# Fitting a minibinder to a DUF5666 domain

An isoleucine in a loop of the target, a DUF5666 domain-containing protein from Bacillota, lay against two tyrosines and a glutamate of the starting binder. The site also included a second loop bearing an arginine and another isoleucine, and a largely hydrophobic patch of strands. The binder, a helical protein of 91 residues, met the loops mainly with helix 2 and the strands with helix 3.

Target sequence: MSFCENIWDSDQGETIKIQGGTIENIMHSADADYVKTVCRLQKDSRIQSVVVMIVDEHTLIHCSDGKRITSRDLKEGMTVDAWISKAMTKSIPSQARAYRIIVKSSPCGTAVTDGRVAGIDLHNGFLYTGIPGKPESQIRFVVTENTPILDRRGSRIRLRDLKQGDRVRVEHADFMTASIPPQTTAFAIKKY

Starting binder: NPITKEEVEKAYEKVEDIIEDNKRILEILEKLKPEDEEDKEFVEELKEKIEKEIEYYEKVLENRDSISPEQIKMLLFAANLIFRDIILRLL

The two are predicted to dock like this:
Amino acid sequence: MSFCENIWDSDQGETIKIQGGTIENIMHSADADYVKTVCRLQKDSRIQSVVVMIVDEHTLIHCSDGKRITSRDLKEGMTVDAWISKAMTKSIPSQARAYRIIVKSSPCGTAVTDGRVAGIDLHNGFLYTGIPGKPESQIRFVVTENTPILDRRGSRIRLRDLKQGDRVRVEHADFMTASIPPQTTAFAIKKY
Amino acid sequence: NPITKEEVEKAYEKVEDIIEDNKRILEILEKLKPEDEEDKEFVEELKEKIEKEIEYYEKVLENRDSISPEQIKMLLFAANLIFRDIILRLL
Repeated sequence: MSFCENIWDSDQGETIKIQGGTIENIMHSADADYVKTVCRLQKDSRIQSVVVMIVDEHTLIHCSDGKRITSRDLKEGMTVDAWISKAMTKSIPSQARAYRIIVKSSPCGTAVTDGRVAGIDLHNGFLYTGIPGKPESQIRFVVTENTPILDRRGSRIRLRDLKQGDRVRVEHADFMTASIPPQTTAFAIKKY
Repeated sequence: NPITKEEVEKAYEKVEDIIEDNKRILEILEKLKPEDEEDKEFVEELKEKIEKEIEYYEKVLENRDSISPEQIKMLLFAANLIFRDIILRLL
């Protein structure tokens, strides 16, 4: 679940940070792209907030790994961090200029975790790495039917074929939720 | 590109639907009797936000002669009933 957070208590300027916002829709115009972005007001809030980000040629957009991309690469469903102007319109939803956007989800923002399987949840499609029984040491990976899982020889195996203690390398989204254990999406898994 | 009469009509219909749905949500929330203190605070916060949205959209309808083409496009693109899924979860 994405969330939006006002990280603003300094004299640094006129900026609000959206952390883990979800792009719901995009309207393209000649001068700018309008990016409907959904997030929660606070990490623990059950109330969603919507901001329309105004994205133009001056907006710095990149993947979590630093790769520069353009607004044409933004798509519905992407998870982003963004820095937007506090000077918002009075409309509902409010509109604000975006200064910087980091795309945290596919196709951007991959990371690699090397670890040992702490557990498997076949019903919900989760792989846990870390120390069994200690959620704060773990990472929860979302695994789907389309997630390739390969053994040491490169042969395709299934999530059910992994067991506690197995050594794995997980390619995954750079973004993780603030939960315990942190959750992210697995793009590929290799068992050693 | 110029705003069509069809787009204007769709925008106001959307606004009227949002107002009607938000009023129905307020009726549901007023009948809830949460016992949990966290849920009580959540319900009050939600009521306040919904009331502000109703007020905003009612002003849009009252001032339709002053609405710019840009605002019409924004209403078609971005305005929606954002709290519907939350209410379904409370029920």

Nothing was measured in a laboratory; every structure and outcome was computed. Each round changed binder residues in the baseline, the best design up to that point, and was judged against it.

## Round 1

Lys73Arg in helix 3 was paired with Phe83His in helix 4. Lys73 had grazed target Met27, and Phe83 target Ile47 and Gln48. The variant behaved as an improved binder in the prediction and became the baseline. Both new residues made the same faint contacts, leaving the gain unexplained.

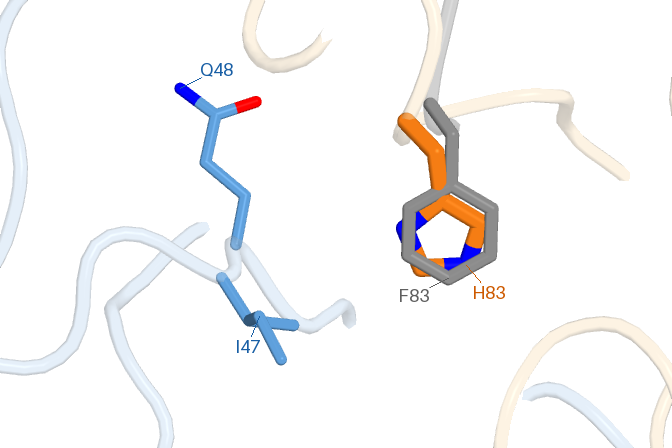
Phe83His beside target Ile47 and Gln48, with the old side chain gray, the new one orange and target residues blue. Only one of the repeated predictions is pictured each time, with dashes for its possible hydrogen bonds; the text goes by what most predictions agree on, which may be fewer bonds.

## Round 2

Glu62Lys in helix 2 and Leu81His in the loop after helix 3 replaced residues without steady target contacts. The modelled complex stayed about as strong as before, and neither change was kept. The new side chains also lay clear of the target, which probably explained the tolerance.

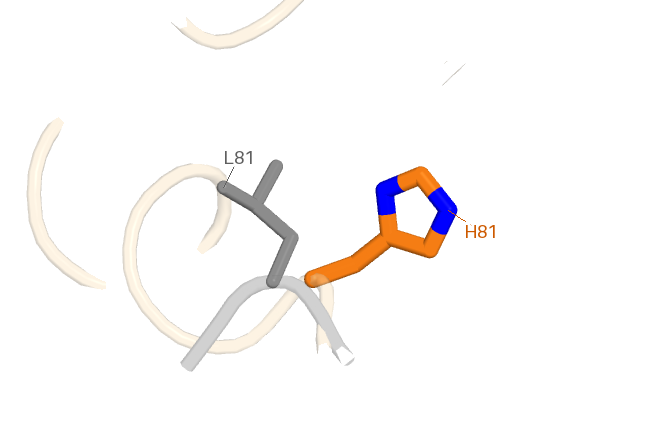
Leu81His, with no target residue near enough to draw.

## Round 3

Glu53Arg and Tyr57Leu altered two helix 2 residues resting on target Ile92; Tyr57 also hydrogen-bonded to its backbone. The variant showed far poorer predicted binding and was dropped. It could not be placed reliably on the target. Leucine lacks tyrosine's ring and hydroxyl, a plausible cause, although the charge reversal may have contributed.

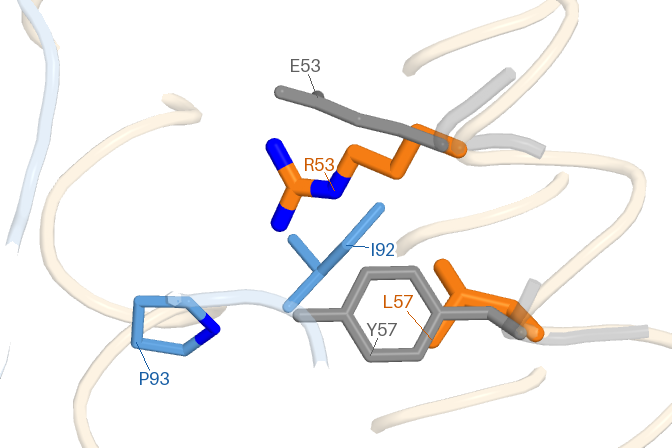
Glu53Arg and Tyr57Leu near target Ile92 and Pro93, superimposed on the baseline pose.

## Round 4

Ala78Gly in helix 3 came with Asn80Ser in the following loop. Ala78 had leaned on target Pro93, while Asn80 brushed target Glu24 and Lys36. The variant was predicted to be an improved binder and became the baseline.

Gly78 only skimmed the surface, and Ser80 added a light touch on target Val50. Binder Lys49 gained a hydrogen bond to target Ser49, and binder Phe77 a backbone hydrogen bond to target Lys36, though binder Leu46 eased off target Ile47. The smaller residues may have let the binder settle more favorably.

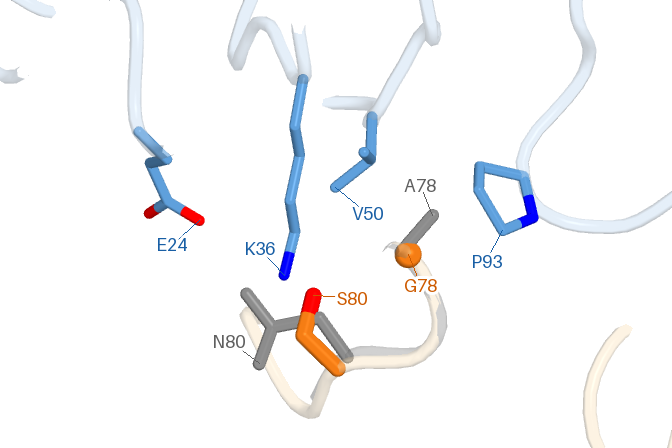
Ala78Gly and Asn80Ser near target Glu24, Lys36, Val50 and Pro93, with the earlier binder superimposed.

## Round 5

Phe42His in helix 2 accompanied Ile82Met in the loop. Phe42 had covered target Arg46 and Ile47, and Ile82 target Gln48, Ser49 and Val50. Owing to these changes, the modelled complex weakened sharply, and the baseline stood.

His42 scarcely reached target Ile47, Met82 retained only target Val50, and both hydrogen bonds gained in round 4 disappeared. A more polar ring and a flexible, unbranched chain probably fitted these surfaces less well.

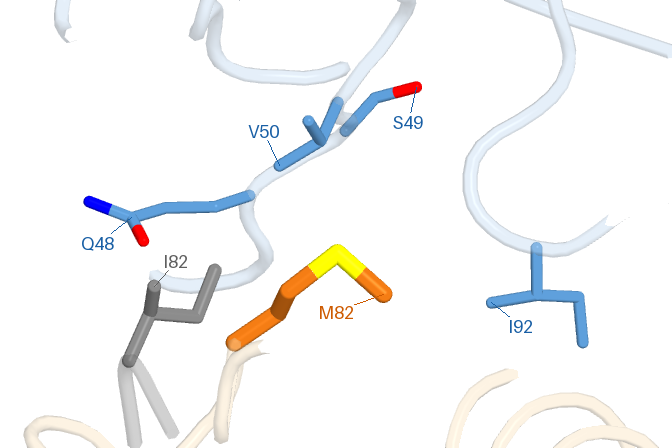
Ile82Met near target Gln48, Ser49, Val50 and Ile92.

## Round 6

Lys49Arg in helix 2 was combined with Ala79Leu in the loop. Lys49 had lain along target Ile47 and bonded to Ser49; Ala79 had grazed target Lys36 and Pro93. The variant showed poorer predicted binding and was set aside.

Arg49 kept the bond to target Ser49 and added one to the target's Gln48 backbone, while Leu79's backbone bonded to target Lys36. However, Arg49 left target Ile47 and binder Ile82 left target Val50. The added hydrogen bonds apparently did not repay the lost packing.

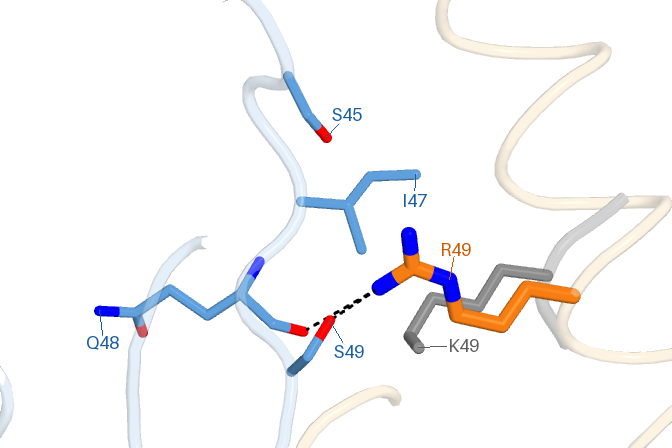
Lys49Arg near target Ser45, Ile47, Gln48 and Ser49.

## Round 7

Phe42Glu, Lys49Leu, Tyr57Gln and Ile82Arg replaced side chains that lay, respectively, on target Arg46 and Ile47, Ile47 and Ser49, Ile92, and Gln48 to Val50. The variant behaved as a severely compromised binder in the model and was discarded. No dependable pose emerged. Polar groups at three hydrophobic contacts were probably costly, but no single change could be blamed.

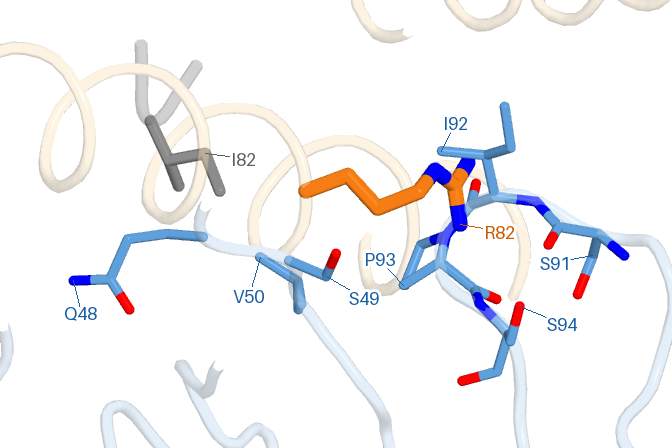
Ile82Arg near target Gln48 to Val50 and Ser91 to Ser94, superimposed on the baseline pose.

## Round 8

Glu45Ala and Glu53Gln removed two charges from helix 2, where Glu45 had rested on target Ile47 and Glu53 on target Ile92. With this pair, the modelled complex weakened, and the baseline stayed. Gln53 still lay on target Ile92, but Ala45 hardly reached target Ile47. Either the shorter side chain or the lost charges could have been responsible.

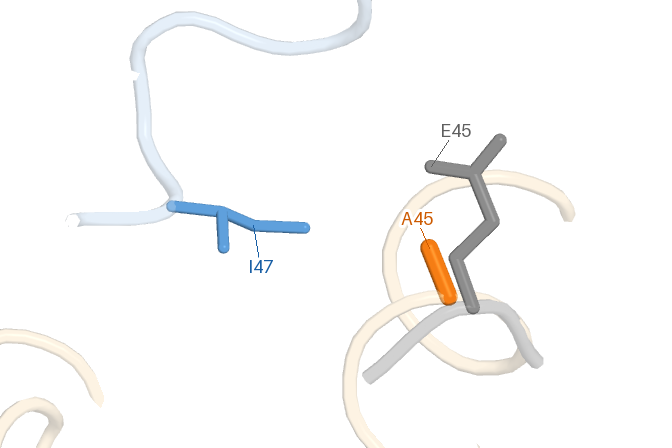
Glu45Ala beside target Ile47, with the earlier binder superimposed.

## Round 9

Glu53Gln, again at the contact with target Ile92, was joined by Arg89Thr in helix 4. Arg89 had started near the like-charged target Arg46 but by now had no steady contact. The variant showed poorer predicted binding and was not kept.

Gln53 preserved the packing, Thr89 made no lasting contact, and binder Glu38 lost a backbone hydrogen bond with target Arg46. Two declines sharing Glu53Gln suggested that the negative charge mattered, though neither isolated it.

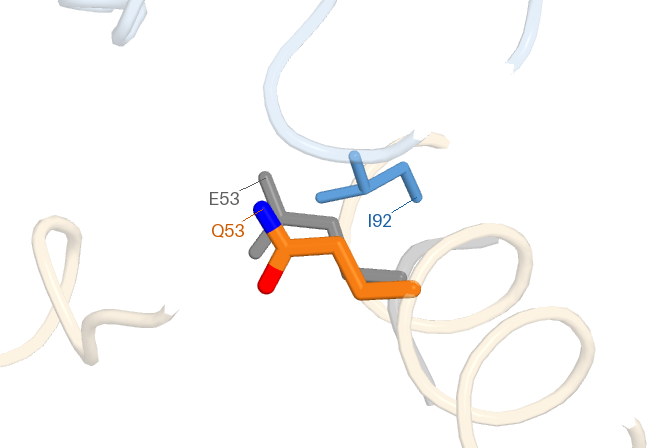
Glu53Gln beside target Ile92.

## Round 10

Glu53Ser and Tyr56Ile shortened two helix 2 side chains. Both had touched target Ile92, and Tyr56 also covered target Ser91. The variant was predicted to be a badly compromised binder and was rejected. Its position on the target was uncertain; the smaller residues presumably could not enclose that loop.

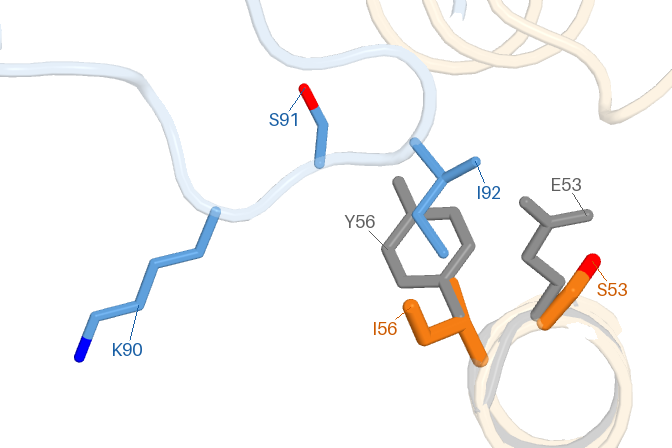
Tyr56Ile and Glu53Ser near target Lys90, Ser91 and Ile92, superimposed on the baseline pose.

## Round 11

Leu46Val and Tyr56Trp both fell in helix 2, where Leu46 had brushed target Ile47 and Tyr56 had covered target Ser91 and Ile92. Owing to the pair, the computed complex weakened greatly, so the baseline remained.

Val46 settled on target Ile47 and Trp56 kept the tyrosine's partners, but hydrogen bonds from binder Tyr57 to target Ile92 and binder Glu38 to target Arg46 vanished. The bulkier ring, or valine's poorer fit in a helix, may have shifted helix 2.

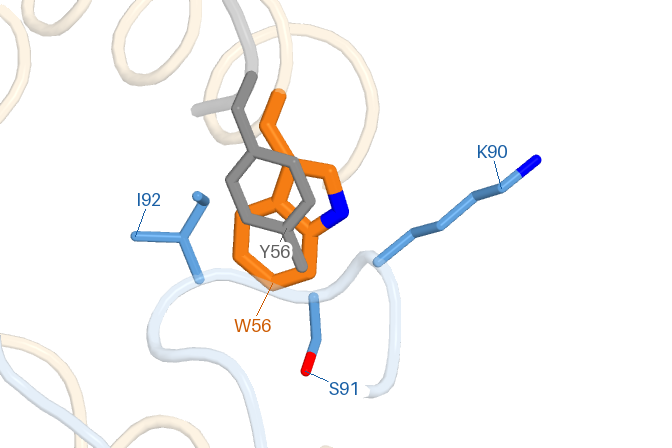
Tyr56Trp near target Lys90, Ser91 and Ile92.

## Round 12

Phe77His in helix 3 was tried with Arg89Tyr. Phe77 had spanned target Asn25, Ile26, Met27, Tyr34, Lys36 and Val52, whereas Arg89 had no steady partner. The variant showed much poorer predicted binding and was dropped. No credible pose was found, most likely because the smaller, polar histidine could not fill phenylalanine's broad hydrophobic seat.

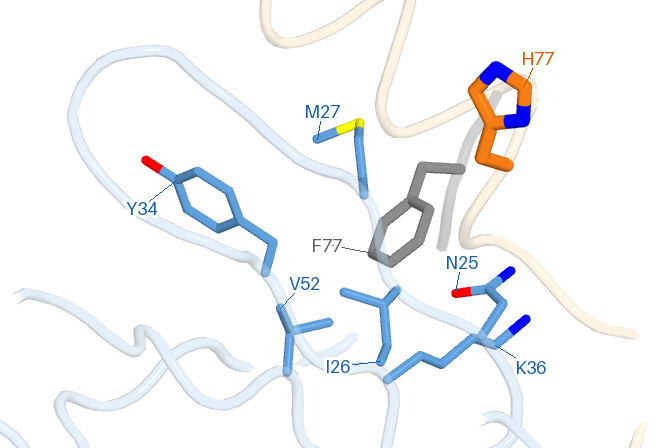
Phe77His among target Asn25, Ile26, Met27, Tyr34, Lys36 and Val52.

## Round 13

Glu70Val and Met74Thr altered helix 3. Glu70 had made no regular contact, while Met74 lay across target Tyr34, Val52 and Gln95. The variant behaved as a heavily compromised binder in the prediction and was discarded. Val70 stayed clear, and Thr74 traded all the packing for a hydrogen bond to target Gln95, suggesting that methionine's nonpolar reach was worth more.

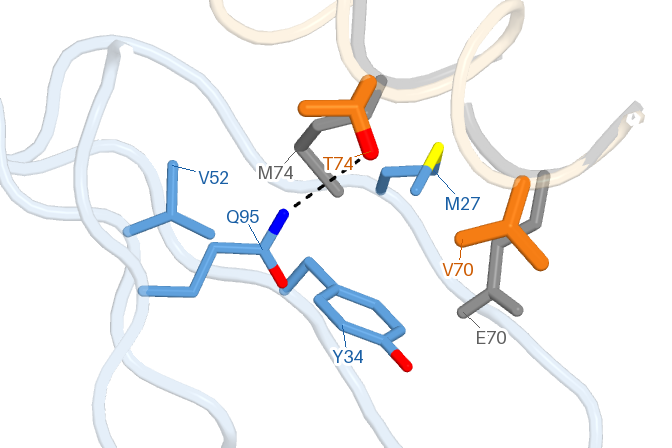
Met74Thr and Glu70Val near target Met27, Tyr34, Val52 and Gln95.

## Round 14

Gly78Ala and His83Phe restored two starting residues. Gly78 had skimmed target Lys36, Val50 and Pro93, and His83 target Gln48. With these reversions, the modelled complex weakened, and the baseline held.

Ala78 regained target Pro93 and took over binder Phe77's backbone bond to target Lys36. Phe83 had no steady contact, and binder Ile82 left target Gln48. The result supported keeping glycine and histidine without separating their effects.

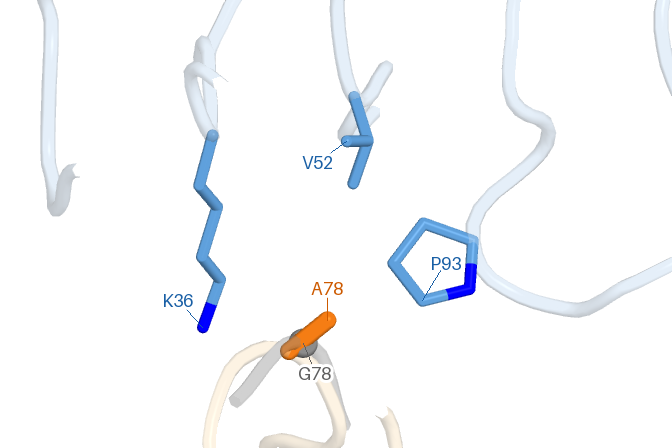
Gly78Ala near target Lys36, Val52 and Pro93.

## Round 15

Glu27Ser in helix 1 accompanied Glu38Asp in helix 2. Glu27 had no lasting target contact; Glu38 had made a backbone hydrogen bond with target Arg46. The variant showed essentially unchanged predicted binding and was not adopted. Ser27 remained apart and Asp38 only grazed target Arg46, so that bond seemed dispensable here.

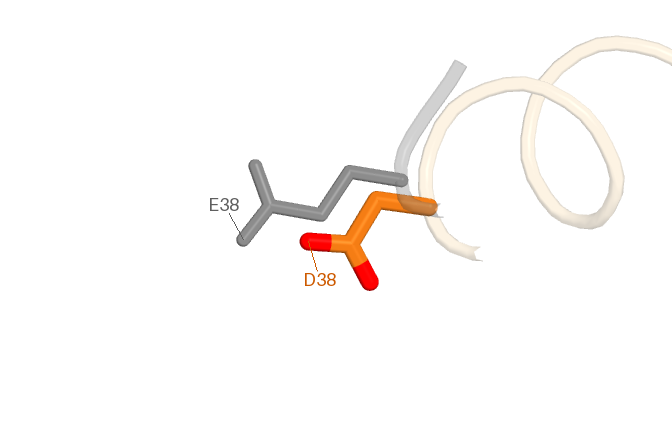
Glu38Asp, with no target residue within drawing range.

## Round 16

Asp21Asn in helix 1 and Ile86Ala in helix 4 were combined with Glu38Asp and Leu81His. Asp21 and Leu81 had lacked steady contacts, Ile86 had brushed target Arg46, and Glu38 had hydrogen-bonded to it. The variant was predicted to be an improved binder and became the baseline.

Asp38 retained the backbone bond, the other three new residues made no steady contact, and binder Ile82 left target Gln48. These contacts did not account for the gain.

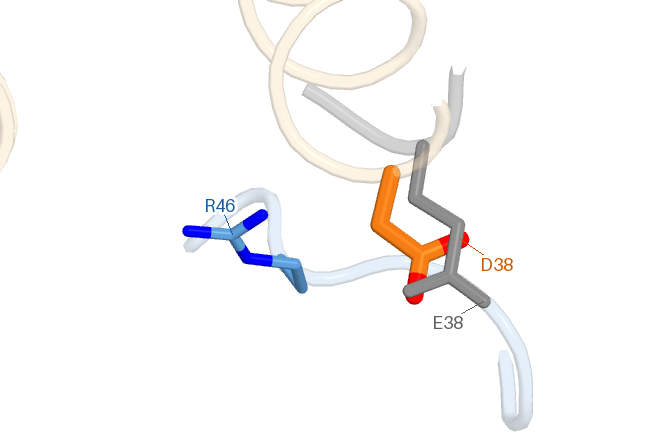
Glu38Asp beside target Arg46.

## What the predictions favored

The round 16 design was the best overall, with a confidently modelled interface and far better predicted binding than the start. It carried Asp21Asn, Glu38Asp, Lys73Arg, Ala78Gly, Asn80Ser, Leu81His, Phe83His and Ile86Ala.

Final binder: NPITKEEVEKAYEKVEDIIENNKRILEILEKLKPEDEDDKEFVEELKEKIEKEIEYYEKVLENRDSISPEQIRMLLFGASHIHRDAILRLL

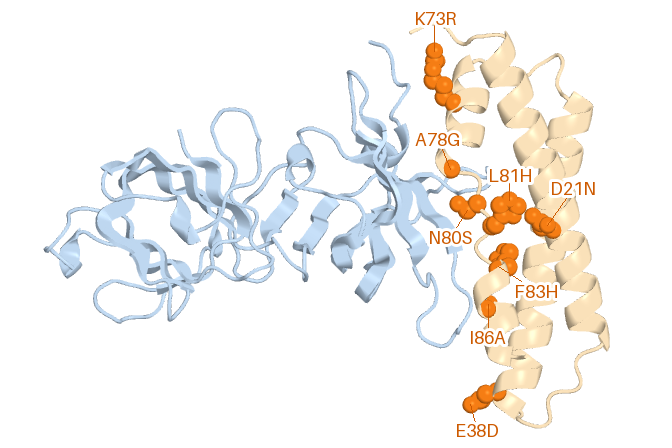
The final complex, with the target pale blue, the binder pale orange and side chains differing from the start as orange spheres.

Because changes always came in groups, preferences at single positions remained inferences. On the target's strands, the predictions favored a large hydrophobic ring at binder position 77, a long nonpolar chain at 74 and branched isoleucine at 82. Nearby, they favored small residues, Gly78 and Ser80, the latter finally hydrogen-bonding to target Lys36.

Around target Ile92, they favored binder Tyr56, Glu53 and the hydrogen-bonding Tyr57. Target Ile47 was best covered by binder Phe42, Leu46 and the long stems of Glu45 and Lys49, whose tips bonded to target Ser45 and Ser49. Binder Asp39, never varied, formed a salt bridge with target Arg46.

The predictions argued against shortening these packing side chains, making the hydrophobic ones polar, enlarging Tyr56 or trading close packing for extra hydrogen bonds. The gains came from changes around the edges that left this core in place.